# Editing a nanobody against a Rap1a immunity protein domain

The target was a Rap1a immunity protein domain-containing protein from Sphingopyxis sp. RIFCSPHIGHO2_12_FULL_65_19, and the binder was a nanobody. All structures and binding effects here are computed estimates that only experiments could confirm.

Target sequence: MLAAALLVLPSSAHAEATGREFLQNIDKGGESAEVYKLALFAYSTGIGWAHSAMTNDGAAPAYCVPDTLSITADQVLSMVREAVKAQPELKELPAGLVVWAAYLYTFPCRP

Starting nanobody: EVQLVESGGGLVQAGGSLRLSCVASGITLRQLLLAWYRQPPGNERDWVATIALSVTFYADSVKGRFTVSRDNAKNTLYLQMNSLEPEDTATYYCWDFDNKIWGQGTLVTVSS

In silico complex, binder last:
């Protein structure tokens, strides 16, 4: 299991994995699909912490998640899939930017 | 009419520089996710650079050579391209993710 997880990660820090790469590996299933789903969720968690810290400090929010909603790993994946379906060129961005865009797409703030 | 219009493309020698502009009319450029893509002749559209709020991101092939920026007063997105190489030859497109709109493209040709 540890060897399979290590084989999933690129050896170069400069080769940023794209949303396309993440989705392809998730769609293939198998041992590594859960690792890629967890990595998407990790992007989501990091973005959420940073966004909440900035908005609690007075910055205007970039997206508006309802207070009653708890977002799971499967929901992050669904958000990414829907955002990419709406604008397919999104998948060529680094995966973290794809998750950022998925939040913008799913939870726009009211004007 | 709502549109994004790229300009600033042309023929340039390798090692040269160009500055592309993308001017929005009929809409205000959204600040949350703006990008430049390029389509080399006979190939698919590739991501080049993104500006999201004040943070910039670059494809590995252009890091250190290209700079994306925005002028809100002019409703314009820019791409400064330095140290151009023949591999940079492409039609360059700007994209506003939130408004779901692309520009028409501007051709950049880099000769050796």
């Amino acid at each position: 299991m540890l060897a399979a997880a290590l084989l999933v990660l690129p050896s170069s820090a400069h080769a940023e994995a794209t949303g396309r790469e993440f989705l392809q590996n998730i769609d293939k299933g198998g041992e590594s699909a859960e690792v890629y789903k967890l990595a998407l969720f990790a992007y989501s968690t990091g973005i959420g912490w940073a966004h909440s810290a900035m908005t609690n400090d007075g910055a205007a929010p970039a997206y508006c998640v309802p207070d009653t909603l708890s977002i799971t790993a499967d929901q992050v994946l669904s958000m990414v899939r829907e955002a990419v379906k709406a604008q397919p060129e999104l998948k060529e961005l680094p995966a973290g930017l794809v998750v950022w865009a998925a939040y913008l797409y799913t939870f726009p703030c009211r004007p | 009419e709502v549109q994004l219009v790229e300009s600033g493309g042309g023929l340039v020698q390798a090692g040269g520089s160009l500055r592309l502009s993308c001017v929005a009319s009929g809409i205000t450029l959204r600040q949350l996710l703006l990008a430049w893509y390029r389509q080399p002749p006979g190939n698919e559209r590739d991501w080049v650079a993104t500006i999201a709020l004040s943070v910039t991101f670059y494809a590995d092939s252009v890091k250190g050579r290209f700079t994306v920026s925005r002028d809100n007063a002019k409703n314009t997105l820019y791409l400064q391209m330095n140290s151009l190489e023949p591999e940079d030859t492409a039609t360059y497109y700007c994209w506003d993710f939130d408004n779901k709109i692309w520009g028409q493209g501007t051709l950049v040709t880099v000769s050796s």

Residues are numbered sequentially along each chain, without an antibody numbering scheme.

The starting design sat against a largely hydrophobic, helical surface. Its CDR1 and CDR2 touched target L97, W100, A101 and L104, along with loop residue A62. CDR3 hydrogen-bonded to target Q87 and reached L90, A101 and L104. In the framework, Y37 and W102 met target E89, while W47 lay against target E92, L93 and P94.

## Mutant 1: T50A

Binder T50, in CDR2, rested against target L97. Per the model, T50A probably enhanced recognition of the target, and it was carried forward. Alanine only grazed L97, while binder L33 shifted from target A101 to L97. Removing a polar, branched side chain may have let this hydrophobic patch settle more comfortably.

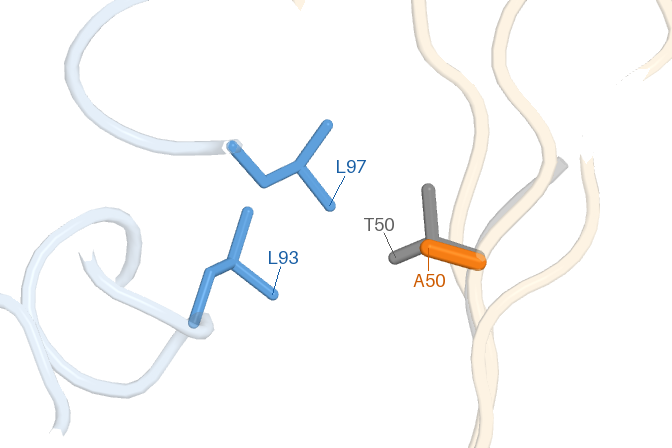
T50A near target L93 and L97, with the old side chain gray, the new one orange and target residues blue. Here and below, any dashes link polar atoms that lie close in one sampled model; only those that persist from model to model count as bonds in the text.

## Mutant 2: L33I

Binder L33, in CDR1, now lay against target L93 and L97. Due to L33I, the predicted interaction was undermined, so leucine stayed. Isoleucine touched target L97, W100, A101 and L104, but neighboring binder L32 lost its contact with A62 and its backbone hydrogen bond to W100. Branching close to the backbone may have displaced the loop.

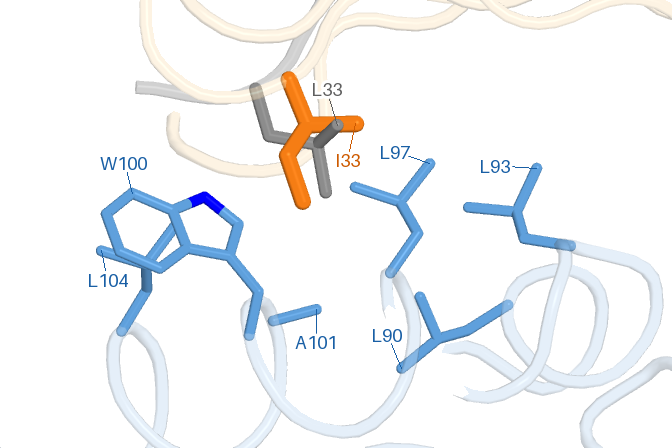
L33I with target L90, L93, L97, W100, A101 and L104.

## Mutant 3: V55S

Binder V55, in CDR2, had no lasting contact with the target. The binding prediction for V55S was essentially unchanged relative to the best design so far, and the edit was not kept. Serine made no stable contact either, so polarity here probably mattered little.

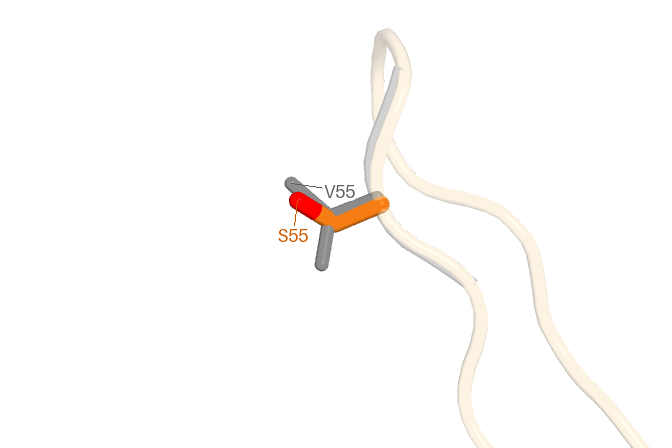
V55S, with no target residue close enough to draw.

## Mutant 4: F97G

Binder F97, in CDR3, packed against target Q87, L90, A101 and L104, and its backbone hydrogen-bonded to Q87. Compared with the best design so far, F97G was predicted to reduce affinity and was dropped. Glycine merely brushed Q87. The lost packing and hydrogen bond, perhaps with a looser loop, were likely causes.

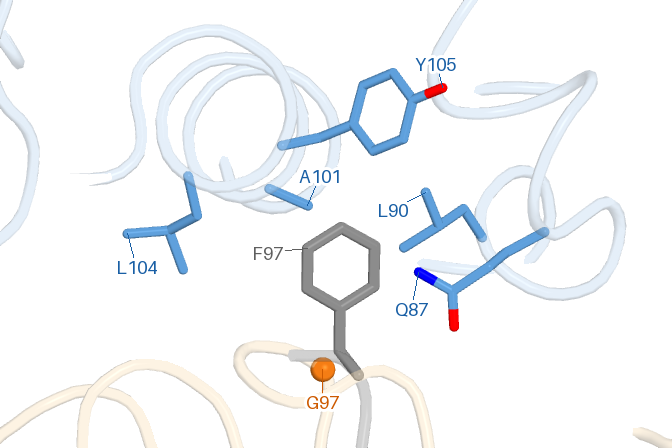
F97G with target Q87, L90, A101, L104 and Y105.

## Mutant 5: L53M

Binder L53, in CDR2, leaned on target W100. Per the model, L53M probably left recognition intact, and leucine was retained. Methionine touched the same tryptophan, suggesting that either hydrophobic chain could cover its ring.

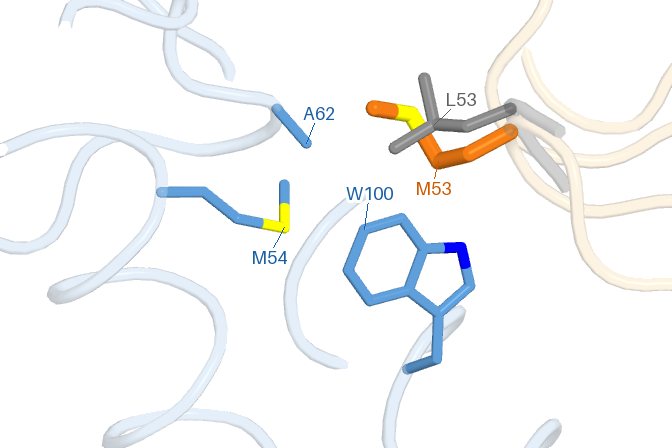
L53M with target M54, A62 and W100.

## Mutant 6: F97L

Binder F97 spanned the surface from target Q87 and L90 to A101 and L104. With F97L, the modelled interaction was weakened, and the edit was set aside. Leucine kept A101 and L104 but lost L90 and Q87, including the backbone hydrogen bond. Binder K100 also left Q87. Hydrophobicity alone apparently could not hold CDR3 against that residue.

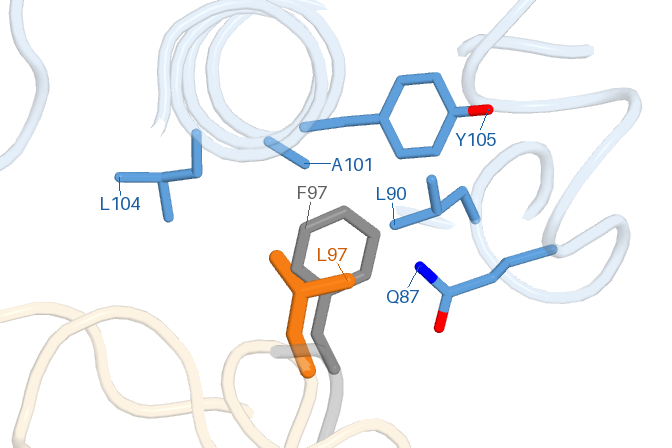
F97L with target Q87, L90, A101, L104 and Y105.

## Mutant 7: D98G

Binder D98, in CDR3, only skimmed target L104. Predicted binding for D98G was about level with the best design so far, which kept its aspartate. Glycine had no persistent contact, so the acidic side chain had probably contributed little.

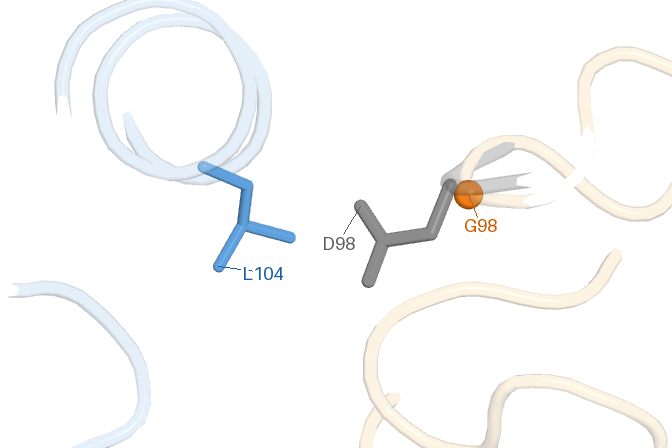
D98G beside target L104.

## Mutant 8: L33T

Binder L33 nestled against target L93 and L97. Compared with the best design so far, L33T was predicted to reduce affinity sharply and was discarded. The mutant could not be placed reliably on the target, leaving no contacts to interpret. Threonine is shorter and polar and branches early like isoleucine, a plausibly poor match for these leucines.

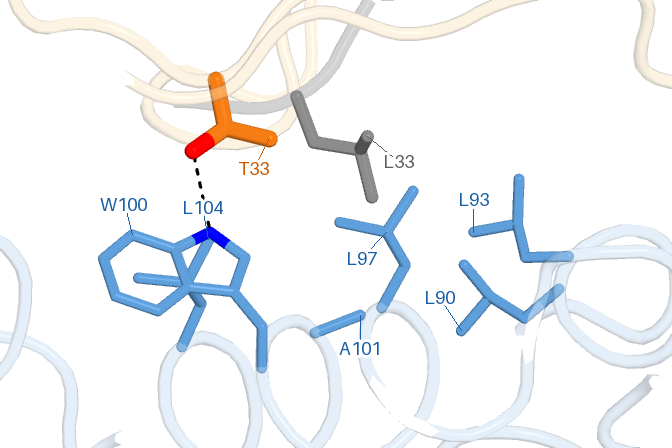
L33T with target L90, L93, L97, W100, A101 and L104.

## Mutant 9: W95N

Binder W95, in CDR3, hydrogen-bonded to target Q87 and packed against Q87 and L90. Per the model, W95N probably preserved recognition, and it was not adopted.

Asparagine kept the hydrogen bond but not the packing. Binder Y37 and F97 lost their hydrogen bonds to target E89 and Q87, respectively, and binder K100 left Q87. Meanwhile, binder R45 packed against E89 and formed a salt bridge with it, and binder L33 regained A101. These gains may have offset the losses.

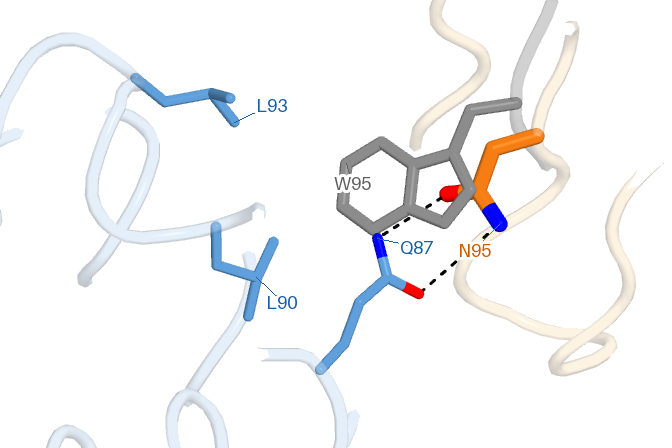
W95N with target Q87, L90 and L93.

## Mutant 10: L32M

Binder L32, in CDR1, touched target A62 and L104, and its backbone hydrogen-bonded to W100. Under L32M, the computed interaction was largely undisturbed, and the edit was not carried forward. Methionine kept those contacts and added packing against W100, though the flexible chain apparently gained little from it.

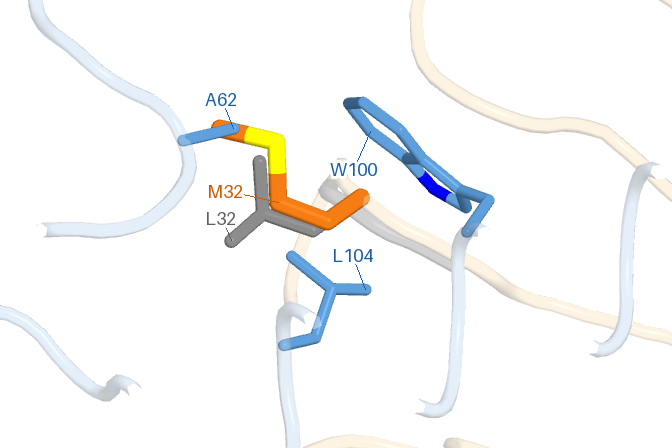
L32M with target A62, W100 and L104.

## Mutant 11: L32Y

Binder L32 sat between target A62 and L104, with its backbone bonded to W100. Predicted binding for L32Y improved relative to the best design so far, and tyrosine was carried forward alongside A50. It had the same partners as methionine, including W100, so the contacts alone did not explain the difference. A broad, rigid ring may have fitted that surface better.

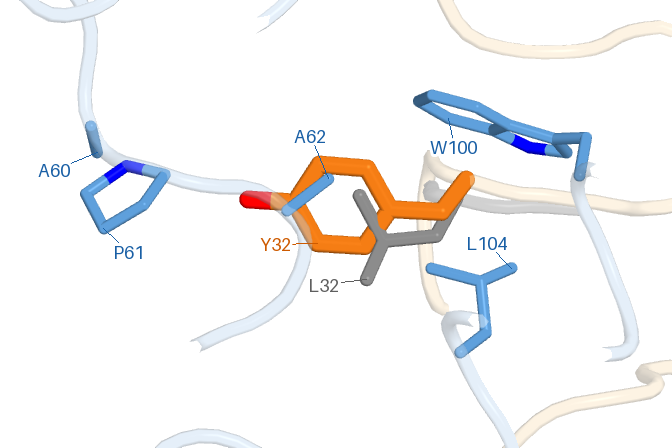
L32Y with target A60, P61, A62, W100 and L104.

## Mutant 12: F97V

Binder F97 now touched target Y105 as well as Q87, L90, A101 and L104. Compared with the best design so far, F97V was predicted to roughly preserve affinity, and phenylalanine stayed.

Valine lost the packing but, unlike glycine and leucine, kept the backbone hydrogen bond to Q87. Binder L33 traded target L93 for A101, binder Y37 picked up L93, binder W95 reached E89, and binder L53 left W100. The surviving bond and the repacking may have compensated, although glycine and leucine had been tested before Y32 was present.

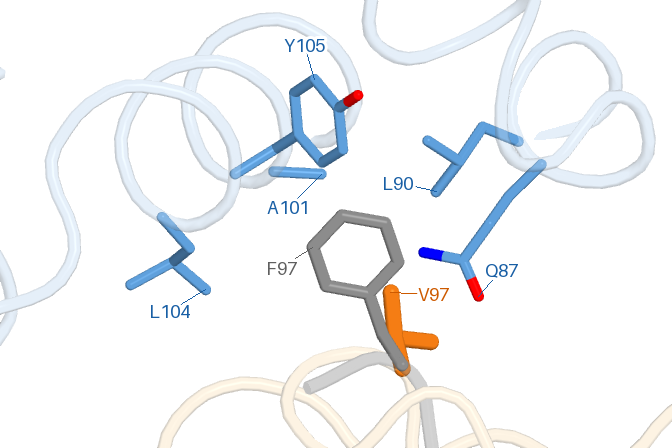
F97V with target Q87, L90, A101, L104 and Y105.

## Mutant 13: Y58S

Binder Y58, in CDR2, made no consistent target contact. Per the model, Y58S probably left recognition much as it was, and it was not kept. Serine also stayed clear of the target. A hydrogen bond from binder framework residue D60 to the backbone of target A15 disappeared, suggesting that this bond was dispensable.

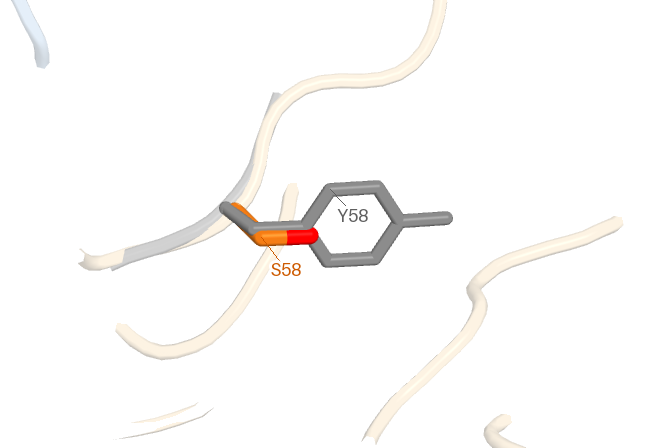
Y58S, with no target residue near enough to show.

## Mutant 14: W95P

Binder W95 lay against target Q87 and L90 and hydrogen-bonded to Q87. Due to W95P, the predicted interaction was severely undermined, and the edit was dropped.

Proline held no stable contact. Binder L33 exchanged target L93 for A101, binder F97 lost A101, and binder D60 lost its bond to A15. The salt bridge from binder R45 to target E89 appeared again but was evidently insufficient. Unlike asparagine, proline could not donate a hydrogen bond to Q87, and its ring may have distorted the base of CDR3.

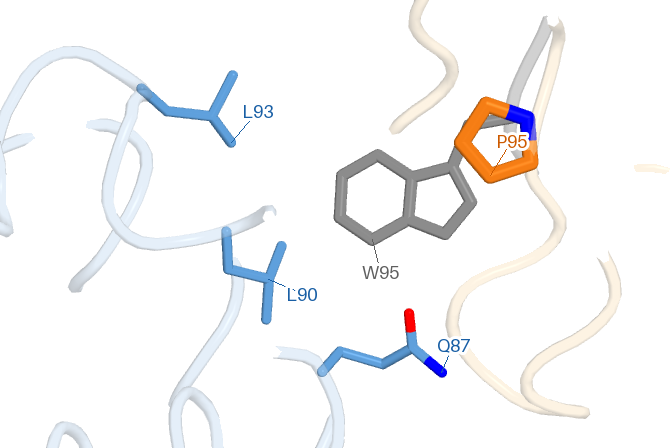
W95P with target Q87, L90 and L93.

## Mutant 15: F97Q

Binder F97 covered target L90, A101, L104 and Y105 while packing against and bonding to Q87. Modelled binding for F97Q was greatly weakened relative to the best design so far, which stood.

Glutamine touched and hydrogen-bonded to Q87 alone. Binder W95 lost its own bond to Q87, binder L33 left L93, and binder D60 left A15. Since valine was tolerated without the ring's packing, the likelier problem was a polar amide facing a hydrophobic patch and disrupting the neighboring bond.

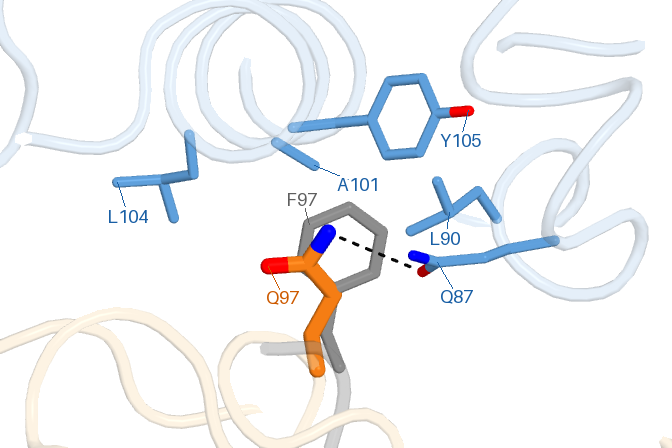
F97Q with target Q87, L90, A101, L104 and Y105.

## Mutant 16: L33N

Binder L33 rested on target L93 and L97. Compared with the best design so far, L33N was predicted to reduce affinity steeply and was not kept. As with threonine, no trustworthy bound arrangement emerged. Asparagine resembles leucine in outline but is polar, suggesting that this position needed hydrophobicity as well as shape.

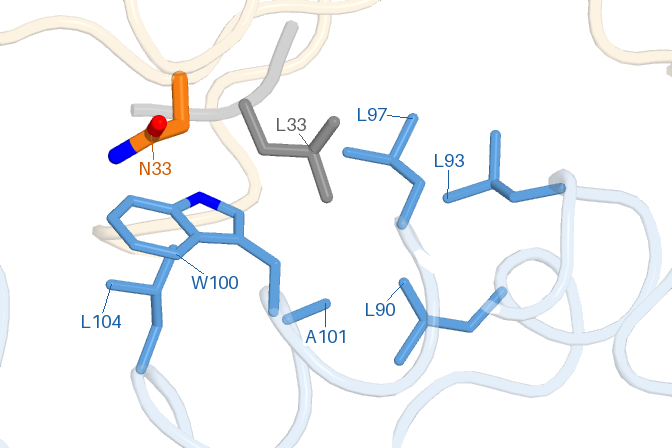
L33N with target L90, L93, L97, W100, A101 and L104.

## The final design

The best design overall was mutant 11, carrying T50A and L32Y. It was predicted to bind far better than the start, with a confidently modelled interface.

Final nanobody: EVQLVESGGGLVQAGGSLRLSCVASGITLRQYLLAWYRQPPGNERDWVAAIALSVTFYADSVKGRFTVSRDNAKNTLYLQMNSLEPEDTATYYCWDFDNKIWGQGTLVTVSS

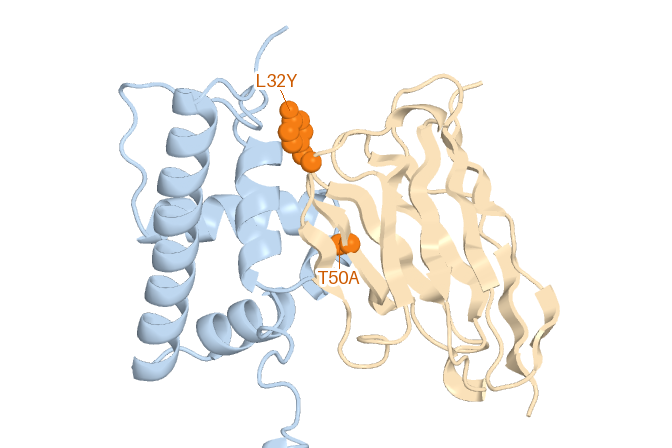
The whole final complex, with the target pale blue, the binder pale orange and side chains that differ from the start as orange spheres.

## What this target wants from a binder

The predictions favored close hydrophobic coverage of target L93, L97, W100 and L104. On the binder, that meant leucine at 33, tyrosine at 32 with its backbone bonded to W100, and a small alanine at 50. Leucine or methionine served at 53.

They also favored hydrogen bonds to target Q87 from the side chain of binder 95 and the backbone of binder 97. Tryptophan or asparagine suited 95. Phenylalanine gave the widest coverage at 97, though valine did about as well. Binder Y37, W47, F57 and W102 contacted the target but were never varied, while 55, 58 and 98 each tolerated a smaller residue.

The predictions disfavored isoleucine at 33 and glycine or leucine at 97. They weighed most heavily against proline at 95 and polar side chains at 33 or 97, where the binder faced the target's hydrophobic surface.